# Stepwise changes to a minibinder against a RelE/ParE family protein

The surface this binder covered was formed mainly by two neighboring helices and an adjoining strand, with nonpolar side chains along the helices and charged ones around the edges. It belongs to a plasmid stabilization system protein of the RelE/ParE family from Coriobacteriales.

Target sequence: MYKVEYLPLALRDVTEIVSYIAGDLQNPRAAEKLAQEFMAVGDGLQSMPYRRRVYQTIRPLAHEYRALRVENYLMFYWIDEDAQVVTVARVIYRGASIASKLAPVS

Starting binder sequence: NEQEEKELFMAVTQFSEAQKARFLRRIFKEIAELRKDPGNPVNRVIAKVLAMFLKRQIEVIASQ

Backbone model:
Amino acid sequence: MYKVEYLPLALRDVTEIVSYIAGDLQNPRAAEKLAQEFMAVGDGLQSMPYRRRVYQTIRPLAHEYRALRVENYLMFYWIDEDAQVVTVARVIYRGASIASKLAPVS
Amino acid sequence: NEQEEKELFMAVTQFSEAQKARFLRRIFKEIAELRKDPGNPVNRVIAKVLAMFLKRQIEVIASQ
């Protein structure tokens, strides 16, 4: 089984999404439900994290990312097989510029 | 660019055990601040989300 970690940046991504839905859209129930779904999907990475293909990008990135879709969002992660750790690095709206969001993650 | 530097700093600090512990303590404090206004539905949802994240990260650390 893999240990699943979240970067601070990934947590910031999630809280910004949840704050937008709960506050700006005035739908705290939907925000909570989406956050629970992010966490459930992330927990699933404890087993078989290689089931998702490598996310293909035009420009090289510091990590070999894989993506999981949750509604209109993608959860980006990489696997450290030697450490047996899966790192969730970002949670990004599918319509955003994915490459620009992933580029600063080292 | 200050924003990009802050993001890189946060990414790097995730690798050190001492820095992970500091990050988790800051999350705990943020939850406490949000709970000072419990009638605010946005604060309640954000606090719940941070608590779910904190629990999972503590369990990861405890399993090491």

The 64-residue binder had three helices, and the third made most of the starting contacts. All structures were predictions, and each outcome was judged by scoring the modelled interface rather than by measurement. Each mutant was built on, and compared with, the best design up to that point, called the current lead.

## 1. Gln14 to Arg and Arg56 to Leu

Changing binder Gln14 to Arg and Arg56 to Leu gave a poorer predicted binder. Arg56, in the third helix, had rested against target Met39 and formed a salt bridge with target Asp43, whereas leucine kept only the nonpolar contact. Loop position 14 lost a faint contact with target Glu5, and the binder shifted. The missing salt bridge was a plausible cause, although the two changes were not separated. The starting design remained the current lead.

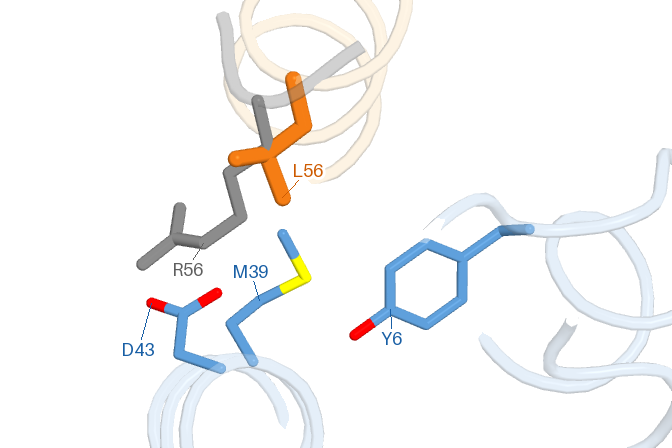
Binder Arg56 to Leu, with the old side chain in gray, the new one in orange, and target Tyr6, Met39 and Asp43 in blue. Each close-up shows one of several predicted models, with close polar atoms joined by dashes; the text goes by what most predictions agree on, which may be fewer bonds.

## 2. Glu7 to Met

Predicted binding was about the same after binder Glu7 was changed to Met. The glutamate, in the first helix, had only grazed target Pro104. Methionine lay against target Arg90 and Ile92, with a backbone hydrogen bond to Arg90, and binder Asn1 and Glu4 also found new partners. These added contacts brought no advantage, and the change was not kept.

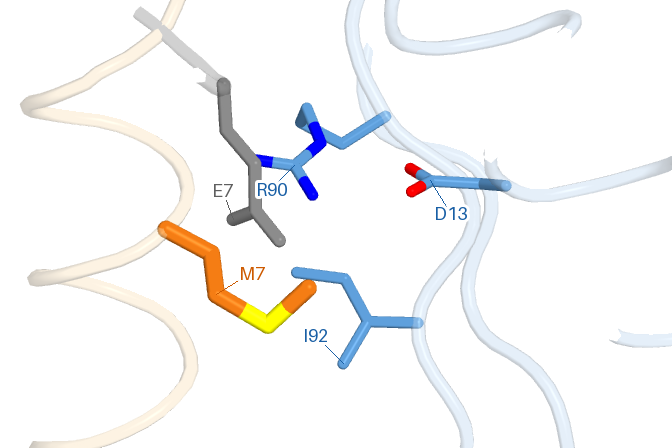
Binder Glu7 to Met near target Asp13, Arg90 and Ile92, with the old binder overlaid on the new pose.

## 3. Ile46 to Lys

The change of binder Ile46 to Lys was computed to be favorable. In the third helix, isoleucine had pressed against target Ser19, and lysine formed a hydrogen bond to it instead. A polar partner probably suited the serine hydroxyl better than a hydrocarbon did. The binder also moved, bringing its Met52 against target Met39 and its Gln57 against target Glu5, so the benefit may not have been purely local. This mutant became the current lead.

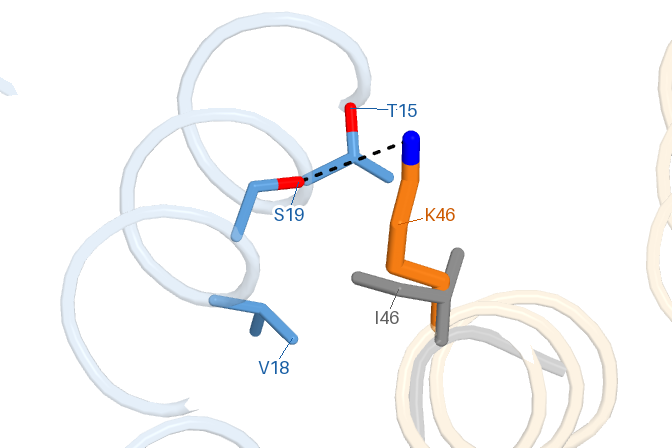
Binder Ile46 to Lys, shown with target Thr15, Val18 and Ser19.

## 4. Arg56 to Lys

Changing binder Arg56 to Lys left the design level with the current lead by the score. Despite a shift in pose, lysine preserved both the contact with target Met39 and the salt bridge to target Asp43. Either residue offers a long aliphatic stem with a positive tip, which appeared to be what this site called for. Arg56 stayed.

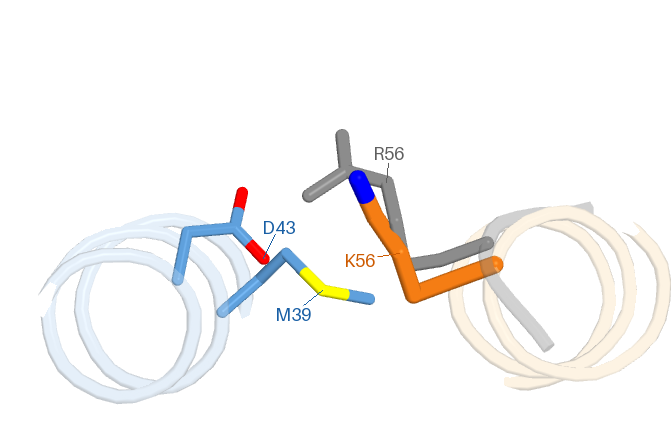
Binder Arg56 to Lys beside target Met39 and Asp43.

## 5. Ala11 to Pro and Met52 to Ile

With binder Ala11 changed to Pro and Met52 to Ile, predicted binding was far stronger. Ala11, in the loop after the first helix, had scarcely reached target His63, while proline sat against target Leu7. In the third helix, Ile52 kept methionine's contact with target Met39 but gave up Ala35 and Gln36.

The binder settled into a different pose, in which its Leu8 met target Pro8 and Leu9 and formed a hydrogen bond with Leu9, backbone to backbone. The salt bridge from binder Lys20 to target Glu5 was among the contacts lost. Proline restricts the backbone and may have shaped the loop for this arrangement, but neither change was tested alone. Both were carried forward.

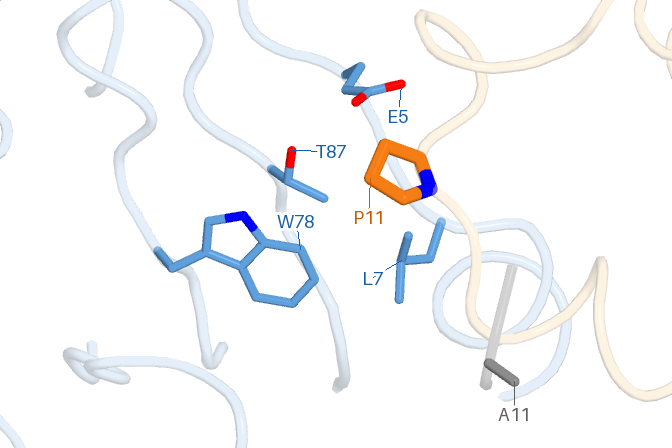
Binder Ala11 to Pro near target Glu5, Leu7, Trp78 and Thr87, with the old binder overlaid on the new pose.

## 6. Ile27 to Asn

The mutant with binder Ile27 changed to Asn was expected to be a stronger binder. Isoleucine, in the second helix, had leaned on target Leu11, which asparagine hardly reached, so the local contacts did not explain the result. Elsewhere, binder Val12 gained contact with target Glu5, Thr13 with target Val85, and Lys46 now nestled against target Ser19. The change may have let these other parts seat better. Asn27 joined the current lead.

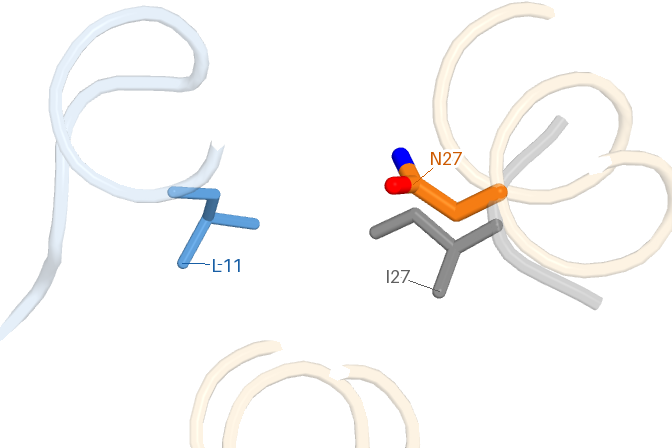
Binder Ile27 to Asn beside target Leu11.

## 7. Val60 to Asn

Changing binder Val60 to Asn was computed to be unfavorable. Valine, late in the third helix, had only skimmed the target strand from Lys3 to Glu5. Asparagine engaged it more closely, with hydrogen bonds to Lys3 and the backbone of Val4. However, binder Val12 and Thr13 lost their backbone hydrogen bonds to target Glu5, suggesting that the new bonds came at the expense of more useful ones. Val60 was retained.

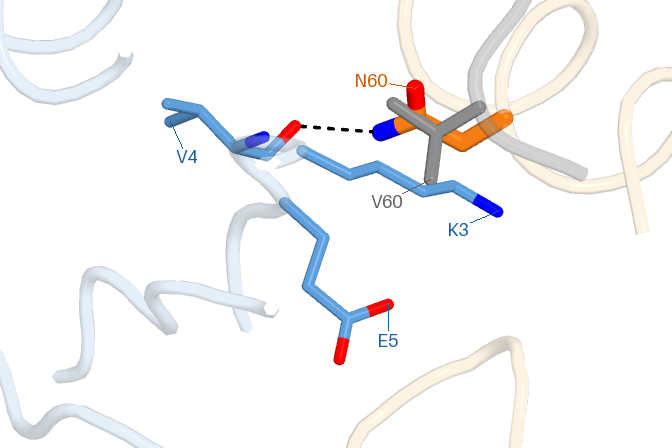
Binder Val60 to Asn, shown with target Lys3, Val4 and Glu5.

## 8. Asn1 to Asp and Phe9 to His

Together, the binder changes Asn1 to Asp and Phe9 to His were computed to be neutral. Position 1 had no lasting contact with the target in either form. Phe9, in the first helix, had lain against target Leu9, while histidine only brushed Leu7 and Leu9. That nonpolar contact seemed dispensable, and neither change was kept.

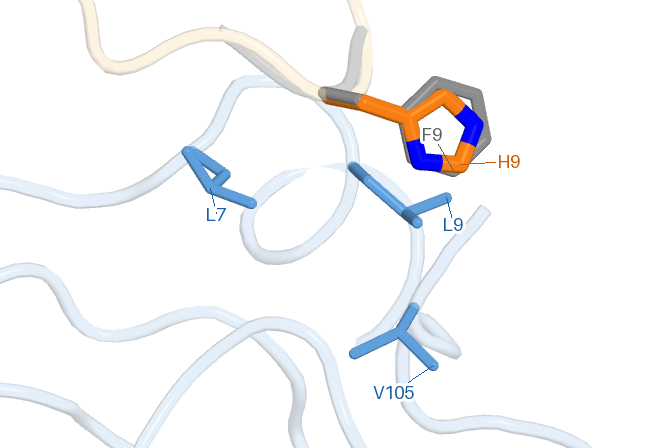
Binder Phe9 to His near target Leu7, Leu9 and Val105.

## 9. Phe23 to Tyr

Changing binder Phe23 to Tyr produced a comparable predicted binder. From the second helix, phenylalanine had touched both target Pro8 and Leu11. Tyrosine kept only Pro8, and a few contacts elsewhere slipped, including that of binder Phe15 with the same proline. The added hydroxyl was apparently tolerated without being useful, so Phe23 stayed.

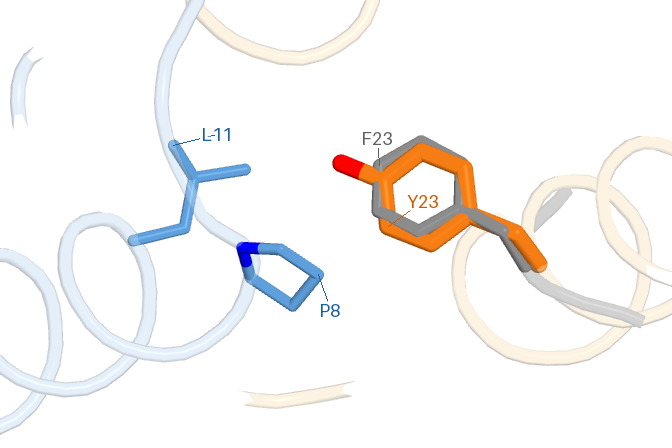
Binder Phe23 to Tyr beside target Pro8 and Leu11.

## 10. Phe9 to His

On its own, changing binder Phe9 to His made no real difference to predicted binding. As in mutant 8, close contact with target Leu9 gave way to a light touch on Leu7 and Leu9. This supported the inference that the phenyl ring contributed little here. The current lead was unchanged.

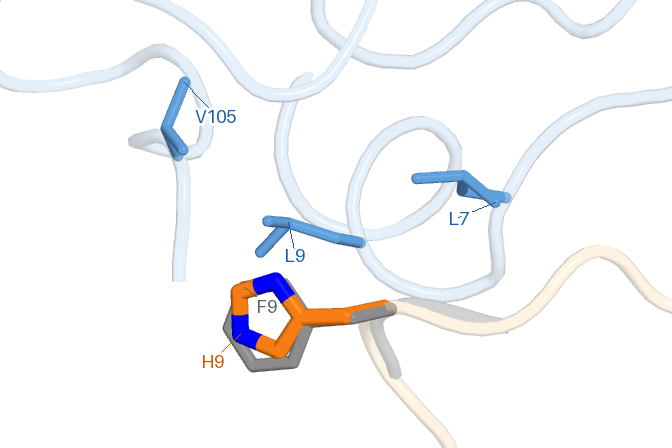
Binder Phe9 to His, shown with target Leu7, Leu9 and Val105.

## 11. Leu8 to Glu and Pro41 to Val

The mutant changing binder Leu8 to Glu and Pro41 to Val roughly matched the current lead by the score. Glu8 no longer packed against target Leu9, but it kept the backbone hydrogen bond and the contact with target Pro8. It added a hydrogen bond to the Leu9 backbone and a salt bridge to target Arg12, which may have offset the lost packing. At the start of the third helix, Val41 met target Pro28 as proline had. Neither change was adopted.

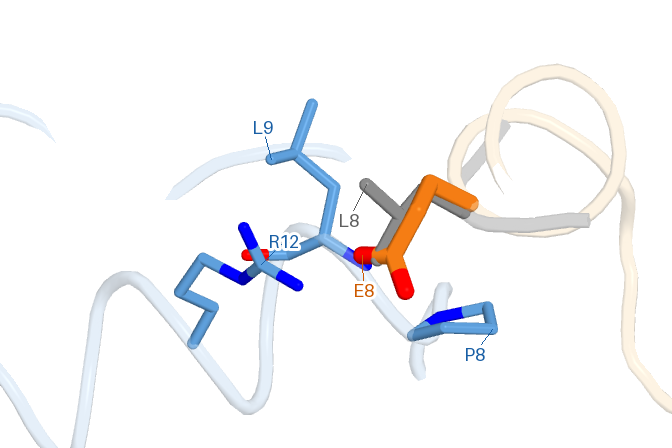
Binder Leu8 to Glu near target Pro8, Leu9 and Arg12.

## 12. Thr13 to Ser and Asn27 to Ile

Changing binder Thr13 to Ser and Asn27 to Ile gave a far poorer predicted binder. In the loop, serine kept the hydrogen bonds to target Glu5 but, lacking threonine's methyl group, lost the packing against Glu5 and Val85. Ile27 regained target Leu11, while binder Phe23 lost it and binder Val12 let go of Glu5. Mutant 6 had already favored Asn over Ile at position 27, so the serine could not be assigned the whole loss. Both changes were dropped.

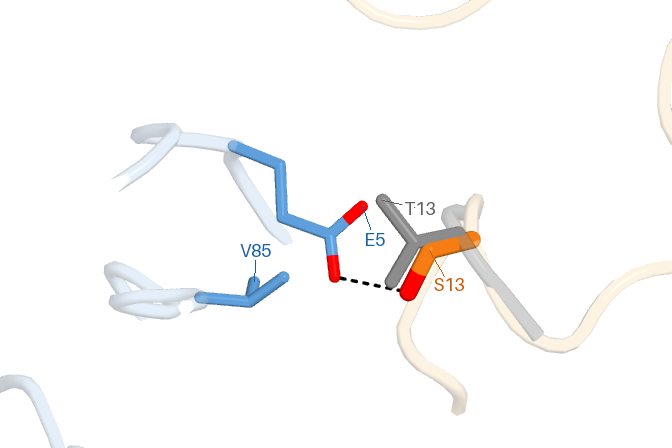
Binder Thr13 to Ser beside target Glu5 and Val85.

## 13. Asn40 to Ser

Predicted binding held steady when binder Asn40 was changed to Ser. Neither small polar residue engaged the target from this loop before the third helix. Binder Thr13 lost its contact with target Val85 at no evident cost, and the current lead kept Asn40.

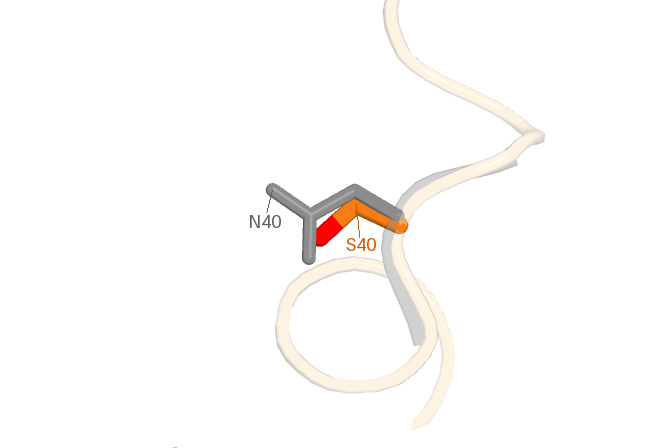
Binder Asn40 to Ser, with no target residue close enough to be drawn.

## 14. Lys46 to Leu and Phe53 to Val

The design with binder Lys46 changed to Leu and Phe53 to Val was far inferior by the score. Leu46 contacted target Thr15 and Val18 in place of Ser19. Phe53, midway along the third helix, had sat among target Tyr6, Leu11, Val14 and Met39, and the shorter valine no longer reached Val14. An underfilled hydrophobic pocket and the loss of a polar partner for Ser19 were both plausible causes, which this pair could not distinguish. Neither change was carried forward.

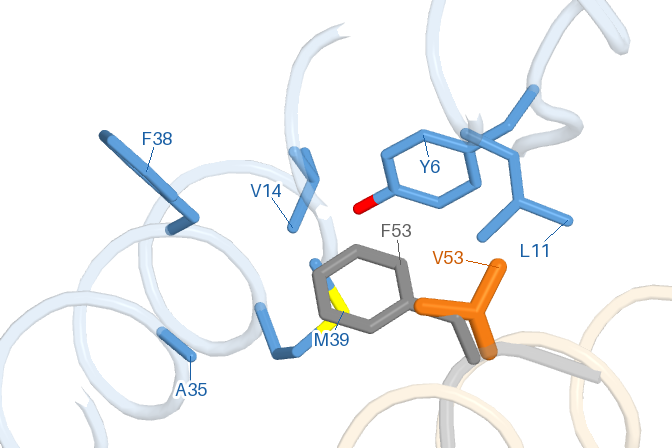
Binder Phe53 to Val among target Tyr6, Leu11, Val14, Ala35, Phe38 and Met39.

## 15. Asp37 to Asn

Changing binder Asp37 to Asn was computed to be neutral. This loop position made no stable contact with the target before or after, which probably explains why removing its charge mattered little. Asp37 remained.

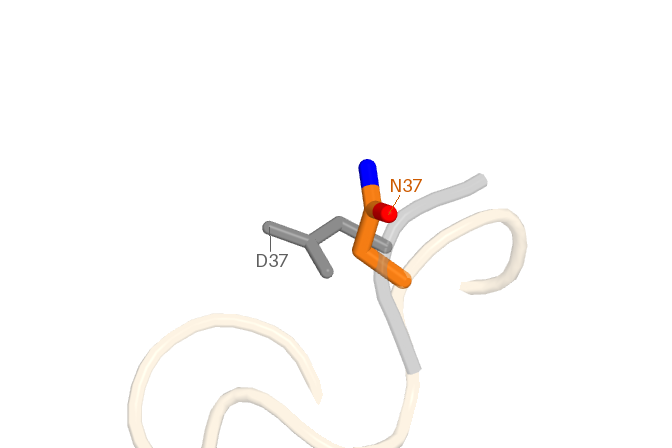
Binder Asp37 to Asn, with no target residue near enough to show.

## 16. Phe23 to Ser

Predicted binding was far weaker with binder Phe23 changed to Ser. The small polar side chain reached neither target Pro8 nor Leu11, and binder Val12, Thr13 and Phe15 also lost packing contacts. Since tyrosine had given up Leu11 without penalty, the important feature was probably a large ring against Pro8. The current lead kept Phe23.

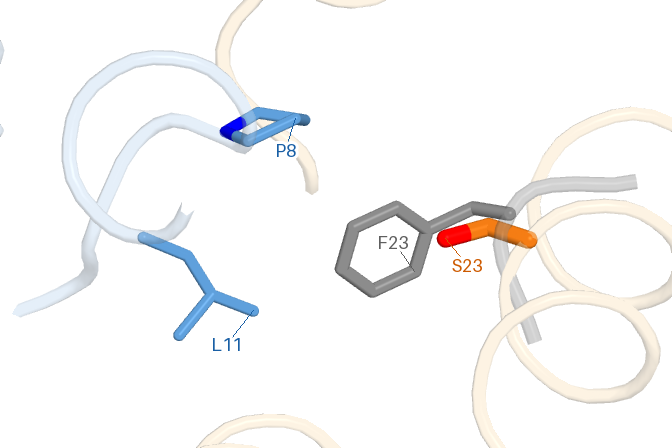
Binder Phe23 to Ser, shown with target Pro8 and Leu11.

## 17. Glu17 to Arg

The mutant with binder Glu17 changed to Arg was expected to bind about as well as the current lead. This second-helix position had no persistent target contact with either charge. Nearby, binder Pro11 gained contact with target Trp78, while binder Val12 and Thr13 lost some packing. The change was not kept.

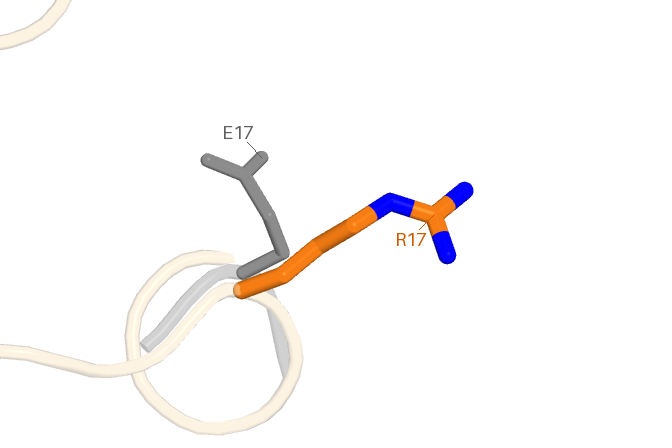
Binder Glu17 to Arg, with no target residue close enough to appear.

## What this target wants from a binder

The best design overall was mutant 6, a far better predicted binder than the start, with a confidently modelled interface. It carried Ala11 to Pro, Ile27 to Asn, Ile46 to Lys and Met52 to Ile.

Final binder sequence: NEQEEKELFMPVTQFSEAQKARFLRRNFKEIAELRKDPGNPVNRVKAKVLAIFLKRQIEVIASQ

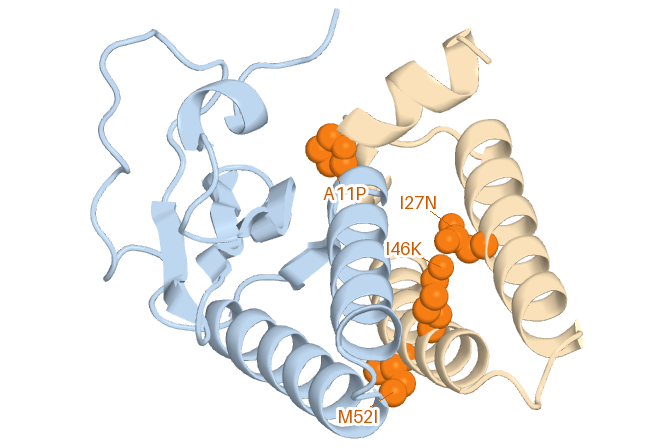
The final complex, with the target in pale blue, the binder in pale orange and the side chains that differ from the start as orange spheres.

The predictions favored a third helix with a nonpolar face, placing binder Phe53 among target Tyr6, Leu11, Val14 and Met39, supported by binder Val42, Val45, Val49 and Leu50, which were never varied. Polar partners flanked this face: binder Lys46 at target Ser19, Lys48 at target Glu32, and either Arg or Lys at position 56 for target Asp43.

They also favored a grip on the target segment from Glu5 to Leu9. There, binder residues 8, 12 and 13 supplied backbone hydrogen bonds, Pro11 (introduced together with Ile52) covered target Leu7, and an aromatic ring at position 23 covered target Pro8. Asn was preferred to Ile at binder position 27, while positions 1, 9, 17, 37 and 40 tolerated the changes tried.

The predictions argued against a small polar residue at binder position 23 and against Asn at 60, whose new hydrogen bonds accompanied the loss of those in the loop. Less certainly, because the evidence came from paired changes, they discouraged shrinking Phe53, trimming Thr13 to Ser or removing the positive charge at position 56.